A phenylalanine near the end of a helix lies midway along the binding site on this target, a CopG family transcriptional regulator from Bacillota. To one side is an acidic helical stretch; to the other, a loop and a helix rich in leucine and valine. The binder is an 88-residue helical minibinder. All structures and binding effects are model predictions, and experiments might show otherwise.

Target sequence: MTVAIHLNQRDARLFKKHAARSGMSLSDFATLSMRERMEDELDRQAYEEAMKAFRANPVTYTLEEVEKELGLS

Starting design: MVTKEELEKLIKEAIELVKEGEEADLEEIRRFFRFFRRKVKEYLSQNGKKISKELEDIFAMLIMVEDPEERKELILLFLKELYKILNQ

Predicted complex (target, then binder):
């Protein structure tokens, strides 16, 4: 499925230049950017709820306990 | 296809983050744990399983936390929880 996005000339030039510096097309740059933005928003929402609970009762382990259980002594 | 060996490599990389205590770039850490989350989800799916709410929440915390000491605590919690799931 193809979606059209309108960019003014200045933004099109800047985004195309930046994408090229990263070795990608403008289309790939836009797709990656939109995906990253969406993931950030979703992760931020889940983070706020989860981190509140964690800080209220932080359960943690020592590195030694973890390495022993994983068999990485 | 994701193998247990690939996950073990990622586990060792996460342990190195705990040991180094480095001021690693937050963007690199976020990309690492997002990649790790994708691999865990793929692995579980290959075995007919879904990621638990608890592990999803731990990943969200790992990805977004900025405080280095909280990150260390969360990585250690994460590895304990991940190991339980991989050995069910």
């Amino acid at each position: 499925m193809t979606v059209a996005i309108h960019l003014n000339q200045r933004d099109a030039r800047l985004f195309k230049k930046h994408a090229a510096r990263s070795g990608m097309s403008l289309s790939d740059f836009a797709t990656l950017s939109m995906r990253e933005r969406m993931e950030d928003e979703l992760d931020r929402q889940a983070y706020e709820e989860a981190m509140k609970a964690f800080r209220a009762n932080p359960v943690t382990y020592t590195l030694e306990e973890v390495e022993k259980e994983l068999g990485l002594s | 296809m994701v193998t247990k060996e690939e996950l073990e490599k990622l586990i060792k990389e996460a342990i190195e983050l705990v040991k180094e205590g480095e001021e690693a770039d937050l963007e690199e850490i976020r990309r690492f744990f997002r990649f790790f989350r994708r691999k865990v989800k793929e692995y579980l799916s290959q075995n007919g399983k879904k990621i638990s709410k608890e592990l999803e929440d731990i990943f969200a915390m790992l990805i977004m936390v900025e405080d280095p000491e909280e990150r260390k605590e969360l990585i250690l919690l994460f590895l304990k929880e991940l190991y339980k799931i991989l050995n069910q």

Each mutant is made from, and compared with, the best design so far, and its edits are kept only where stated. Edited residues always belong to the binder.

## Mutant 1

The net prediction for Ala60→Gly/Glu70→Phe/Glu73→Asp/Leu79→Tyr is much poorer binding. Tyr79 reaches target Leu70, but Phe70 forfeits the salt bridge to target Arg55, and Gly60 leaves target Ala46. Binder Leu74 also slips off target Met51 and Phe54, suggesting disturbed central packing.

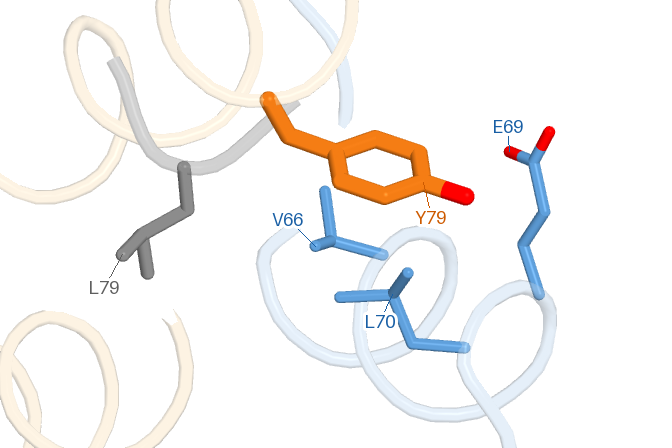
Leu79→Tyr, with the old side chain gray, the new one orange, and target Val66, Glu69 and Leu70 blue. Each close-up shows one of several predicted models, with close polar atoms joined by dashes; a bond that most other predictions lack is treated as absent in the text.

## Mutant 2

Met61→Ile/Ile63→Tyr is predicted to be strongly unfavorable. Tyr63 gains a hydrogen bond to target Asp40, but position 61 loses target Phe54, perhaps because branched isoleucine lacks methionine's reach.

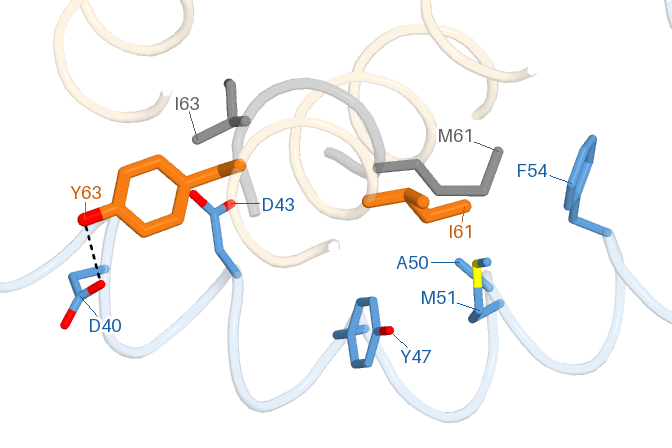
Met61→Ile/Ile63→Tyr with target Asp40, Tyr47, Met51 and Phe54.

## Mutant 3

For Arg34→Gly/Leu74→Ile, computed binding worsens. Ile74 still meets target Met51 and Phe54, whereas glycine abandons the salt bridges to target Asp40 and Asp43. Lost charge pairing is plausibly responsible, though the edits are not separated.

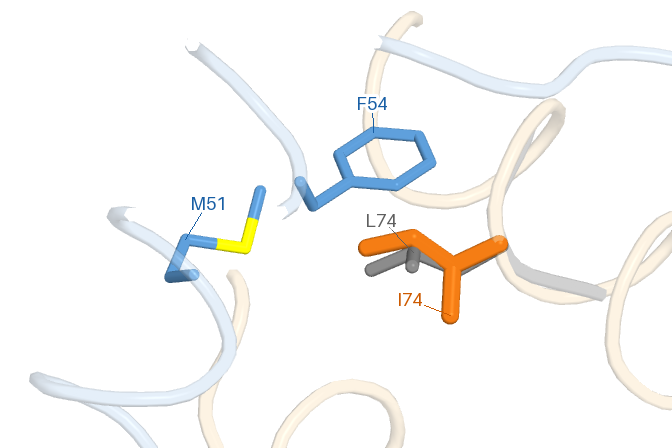
Leu74→Ile with target Met51 and Phe54.

## Mutant 4

With Lys19→Arg/Glu70→Arg/Glu73→Arg/Leu74→Thr, the modelled complex seems far more loosely bound, and its geometry is uncertain. Arg70 may repel target Arg55, the glutamate's former partner, while threonine offers target Met51 and Phe54 less nonpolar surface.

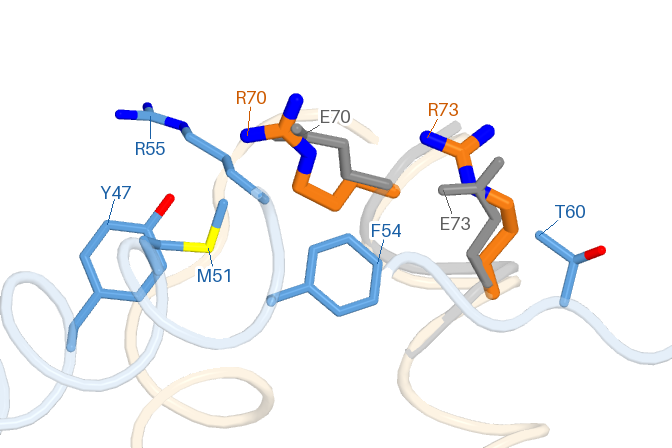
Glu70→Arg/Glu73→Arg with target Met51, Arg55 and Thr60.

## Mutant 5

Ile63→Leu/Leu74→Trp is expected to make the binder a much looser partner. No reliable arrangement emerges; tryptophan may be too bulky for leucine's place against target Met51 and Phe54.

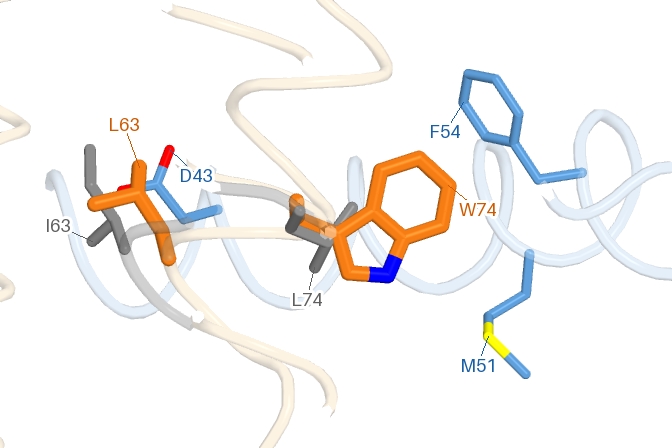
Ile63→Leu/Leu74→Trp with target Asp43, Met51 and Phe54.

## Mutant 6

On balance, Ile15→Leu/Leu77→Phe leaves predicted binding about the same. Phe77 keeps target Phe54 and adds Val59, while Leu15 remains peripheral. Binder Tyr83 loses its hydrogen bond to the backbone of target Glu69, possibly offsetting the gain.

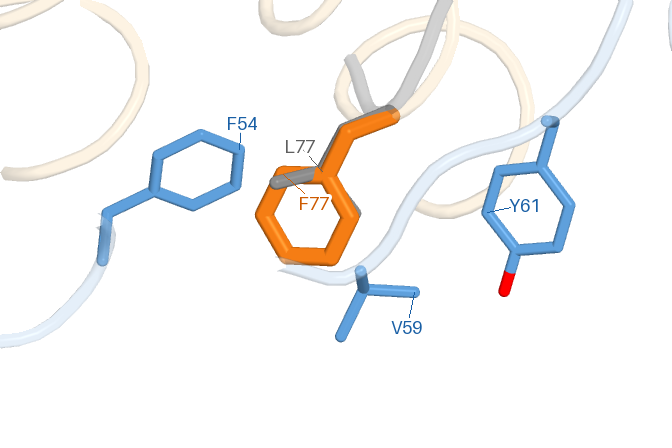
Leu77→Phe with target Phe54, Val59 and Tyr61.

## Mutant 7

Arg37→Gln/Asp57→Glu/Met61→Leu/Leu74→Ala is computed to be highly unfavorable, and the binder cannot be placed with confidence. The edits remove the charge that paired with target Asp43 and probably thin the packing over target Met51 and Phe54.

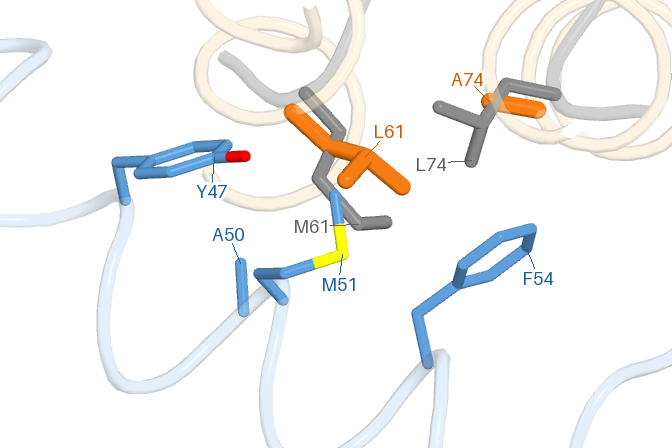
Met61→Leu/Leu74→Ala with target Tyr47, Ala50, Met51 and Phe54.

## Mutant 8

In the case of Ile15→Ala/Arg37→Lys/Ala60→Gly/Ile63→Asn, predicted binding worsens greatly, with no dependable structure to inspect. Glycine removes the methyl group that met target Ala46, and replacing the isoleucines, which only graze the target, may weaken the binder's own fold.

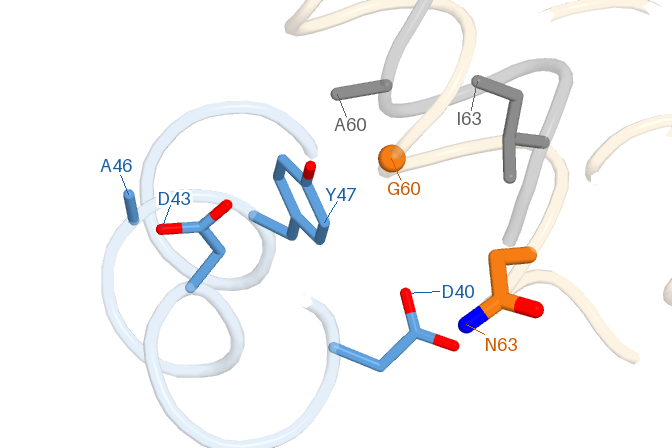
Ala60→Gly/Ile63→Asn with target Asp43, Ala46 and Tyr47.

## Mutant 9

With Ala60→Leu/Glu73→Asp, the modelled complex seems about as tightly bound. Leu60 extends from target Ala46 onto Asp43 and Tyr47, and Asp73 keeps target Thr60. The added packing may compensate for the salt bridges lost by binder Arg34 and Arg37.

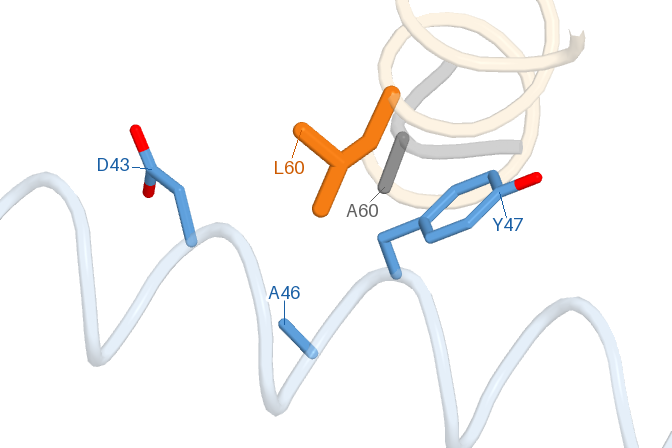
Ala60→Leu with target Asp43, Ala46 and Tyr47.

## Mutant 10

Given Val2→Leu/Tyr43→Phe/Met64→Phe/Val65→Asn, the target is expected to find an essentially unchanged partner. Phe64 preserves methionine's contacts, and Asn65 hydrogen-bonds to target Tyr47, but binder Met61 loses that ring and binder Arg34 its bridge to target Asp43. The other edits make no lasting target contact.

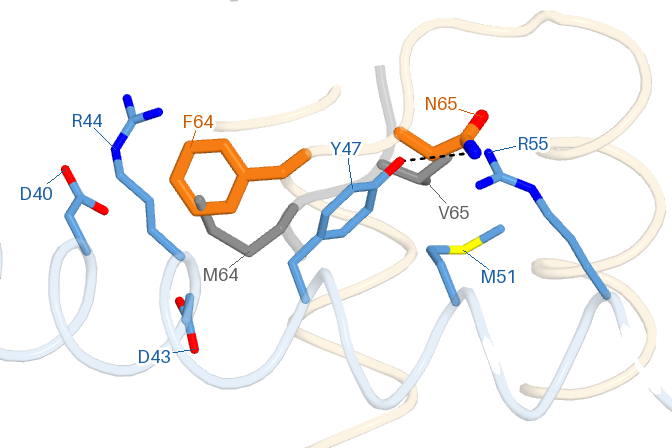
Met64→Phe/Val65→Asn with target Asp43, Arg44, Tyr47 and Met51.

## Mutant 11

The prediction for Lys12→Ala/Glu73→Leu is little change in binding. Lys12 only brushed target Leu72, and Leu73 rests on target Thr60 as glutamate did, suggesting that this contact needs no charge.

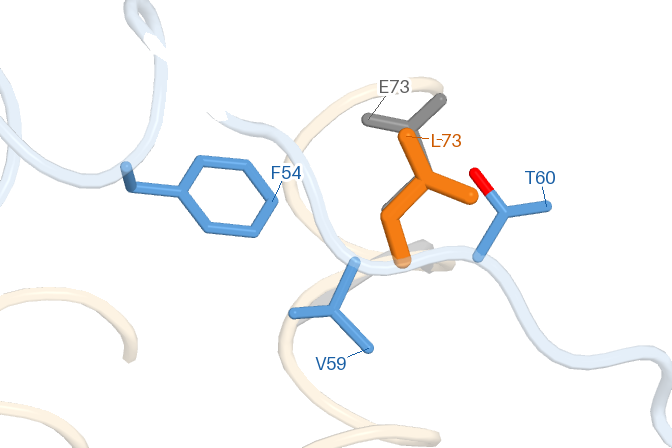
Glu73→Leu with target Phe54, Val59 and Thr60.

## Mutant 12

Met64→Leu/Leu79→Val is predicted to be favorable, and both edits enter the best design so far. Leu64 retains target Asp43, Arg44 and Tyr47, while Val79 touches target Leu70 as well as Val66. A less flexible side chain at 64 or wider nonpolar contact at 79 could explain the gain, which comes despite binder Arg34 losing its bridge to target Asp43.

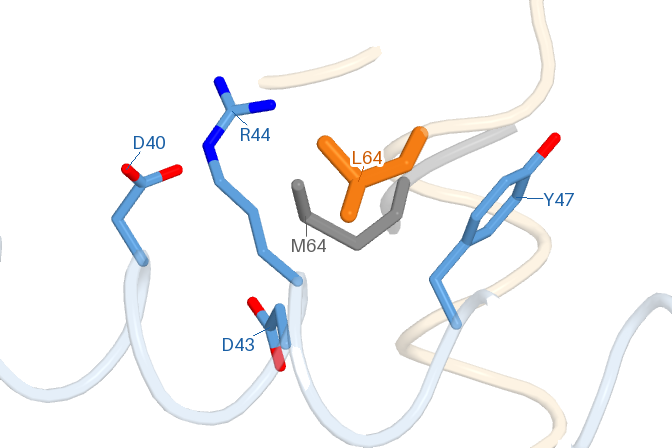
Met64→Leu with target Asp43, Arg44 and Tyr47.

## Mutant 13

For Lys19→Gly/Leu64→Phe/Glu70→Asp/Leu74→Tyr, computed binding worsens sharply, and the docking is unresolved. Phe64 was tolerated earlier, so likelier causes include removing the lysine that paired with target Glu67 and crowding target Met51 and Phe54 with tyrosine.

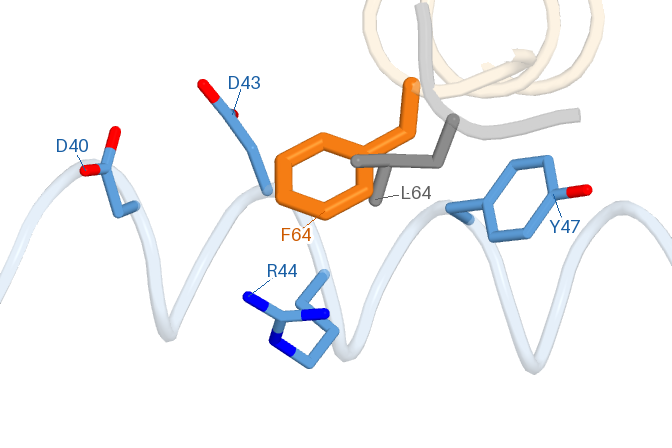
Leu64→Phe with target Asp43, Arg44 and Tyr47.

## Mutant 14

With Arg37→His/Met61→Lys/Glu70→Tyr/Leu74→Lys, the modelled complex seems much looser and has no trustworthy orientation. Burying lysines against target Met51 and Phe54 would probably be costly, as would giving up the salt bridges to target Asp43 and Arg55.

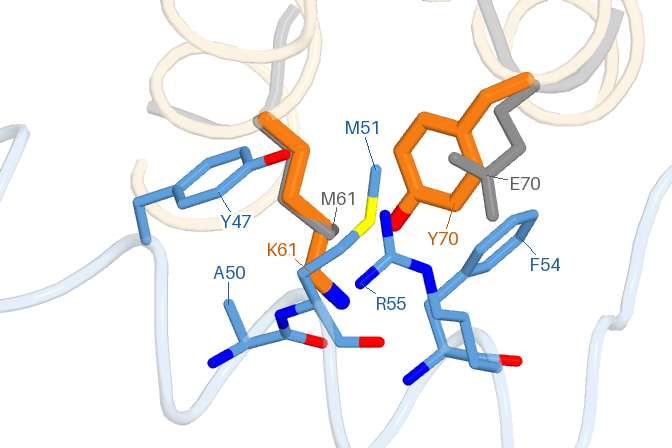
Met61→Lys/Glu70→Tyr, laid onto the earlier design's pose, with target Met51, Phe54 and Arg55.

## Mutant 15

Arg34→Lys/Val79→Ile/Lys80→Ile/Tyr83→Met is expected to make a tighter partner, and all four edits are carried forward. Lys34 pairs with target Glu36 as well as Asp40. Ile80 gives up the salt bridge to target Glu69 but still lies against it and target Tyr61 and Val66. Ile79, Met83 and now binder Ile11 gather around target Leu70, and binder Leu77 gains a backbone hydrogen bond to target Thr60. A more aliphatic surface may suit this patch, although no single edit can be credited.

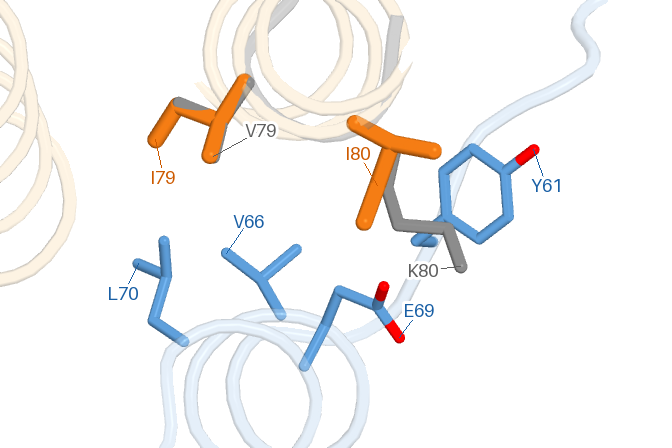
Val79→Ile/Lys80→Ile with target Tyr61, Val66, Glu69 and Leu70.

## Mutant 16

Overall, Thr3→Ser/Leu76→Gly/Ile80→Lys/Leu86→Ile gives poorer predicted binding. Leu76 spanned target Tyr61, Thr62, Leu63 and Val66, a surface glycine scarcely reaches. Lys80 recovers the bridge to target Glu69 but loses target Val66. Positions 3 and 86 make no steady target contact, so lost packing is the likely cost.

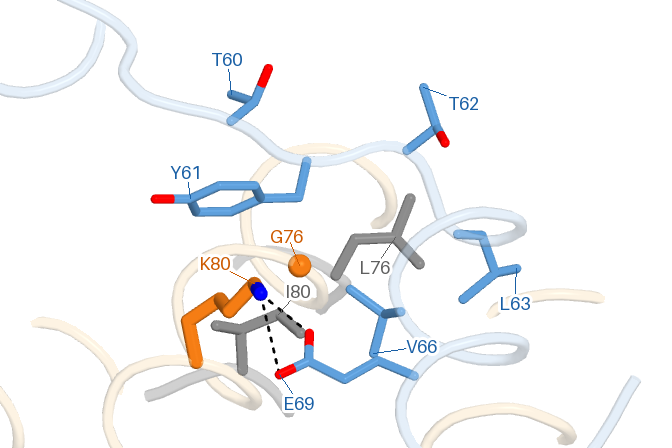
Leu76→Gly/Ile80→Lys with target Tyr61, Leu63, Val66 and Glu69.

## Mutant 17

Ile15→Leu/Leu77→Phe/Ile80→Val/Glu81→Asp is computed to be roughly neutral. Leu15 trades target Leu70 for Leu63, and Phe77 trades target Thr60 for Val59. Val80 keeps only target Tyr61, which Asp81 no longer brushes. The contacts do not explain why these losses cost so little.

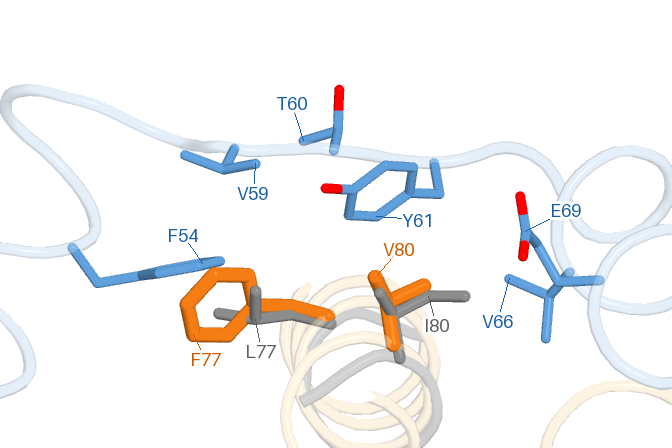
Leu77→Phe/Ile80→Val with target Phe54, Val59, Tyr61 and Val66.

## Mutant 18

Under Lys41→Arg/Leu77→Phe, predicted binding holds. Binder Arg41 and Arg37 gain salt bridges to target Glu39, and Phe77 again reaches target Val59. Binder positions 73 and 77 lose their backbone hydrogen bonds to target Thr60, which may cancel the benefit.

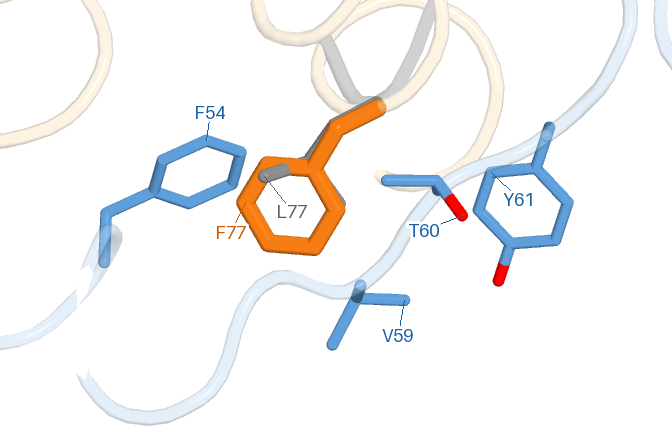
Leu77→Phe with target Phe54, Val59 and Thr60.

## Mutant 19

With Ile15→Tyr/Met61→Asp/Leu74→Met/Leu77→Tyr, the modelled complex seems far less tightly bound. Tyr15 hydrogen-bonds to target Glu67, but binder Lys19 loses its salt bridge there. Met74 keeps leucine's contacts, while Asp61 and Tyr77 both leave target Phe54. Uncovering that ring and setting a carboxylate against target Met51 may outweigh the new contacts.

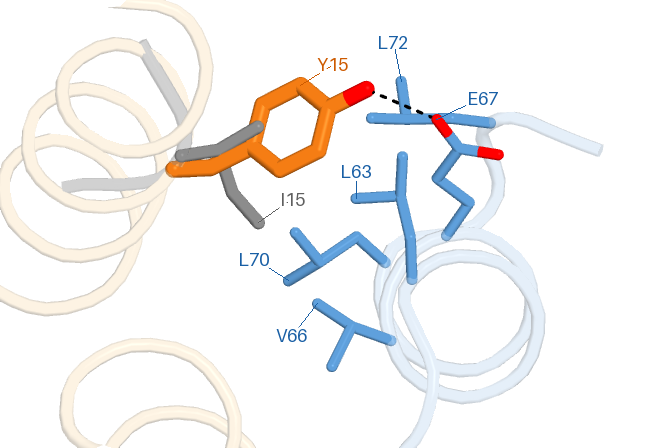
Ile15→Tyr with target Leu63, Glu67, Leu70 and Leu72.

## What the target wants

The best design overall is mutant 15, which differs from the start by Arg34→Lys/Met64→Leu/Leu79→Ile/Lys80→Ile/Tyr83→Met.

Final sequence: MVTKEELEKLIKEAIELVKEGEEADLEEIRRFFKFFRRKVKEYLSQNGKKISKELEDIFAMLILVEDPEERKELILLFIIELMKILNQ

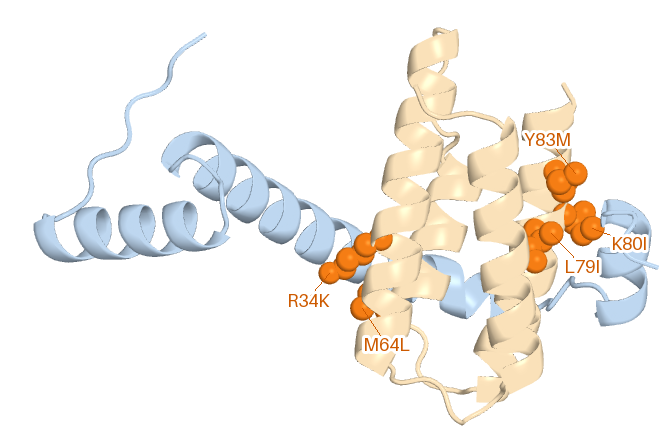
The final complex, with the target pale blue, the binder pale orange, and side chains that differ from the start as orange spheres.

The predictions favor a nonpolar center flanked by matched charges. Binder Met61 and Leu74 cover target Met51 and Phe54, and every mutant altering either fares worse, though always alongside other edits. Binder Leu64 lies against target Tyr47, and Leu76 and Leu77 follow the target's loop. Aliphatic side chains at binder positions 79, 80 and 83 appear to suit the patch around target Val66 and Leu70.

At the margins, the favored design sets positive residues at 34 and 37 against target Glu36, Asp40 and Asp43, Lys19 against target Glu67, and Glu70 against target Arg55. Position 73 tolerates aspartate or leucine, and 77 phenylalanine, without evident gain. The predictions argue against charge or large changes in size at 61 and 74, glycine at contacting positions, and new peripheral contacts bought at the expense of central packing.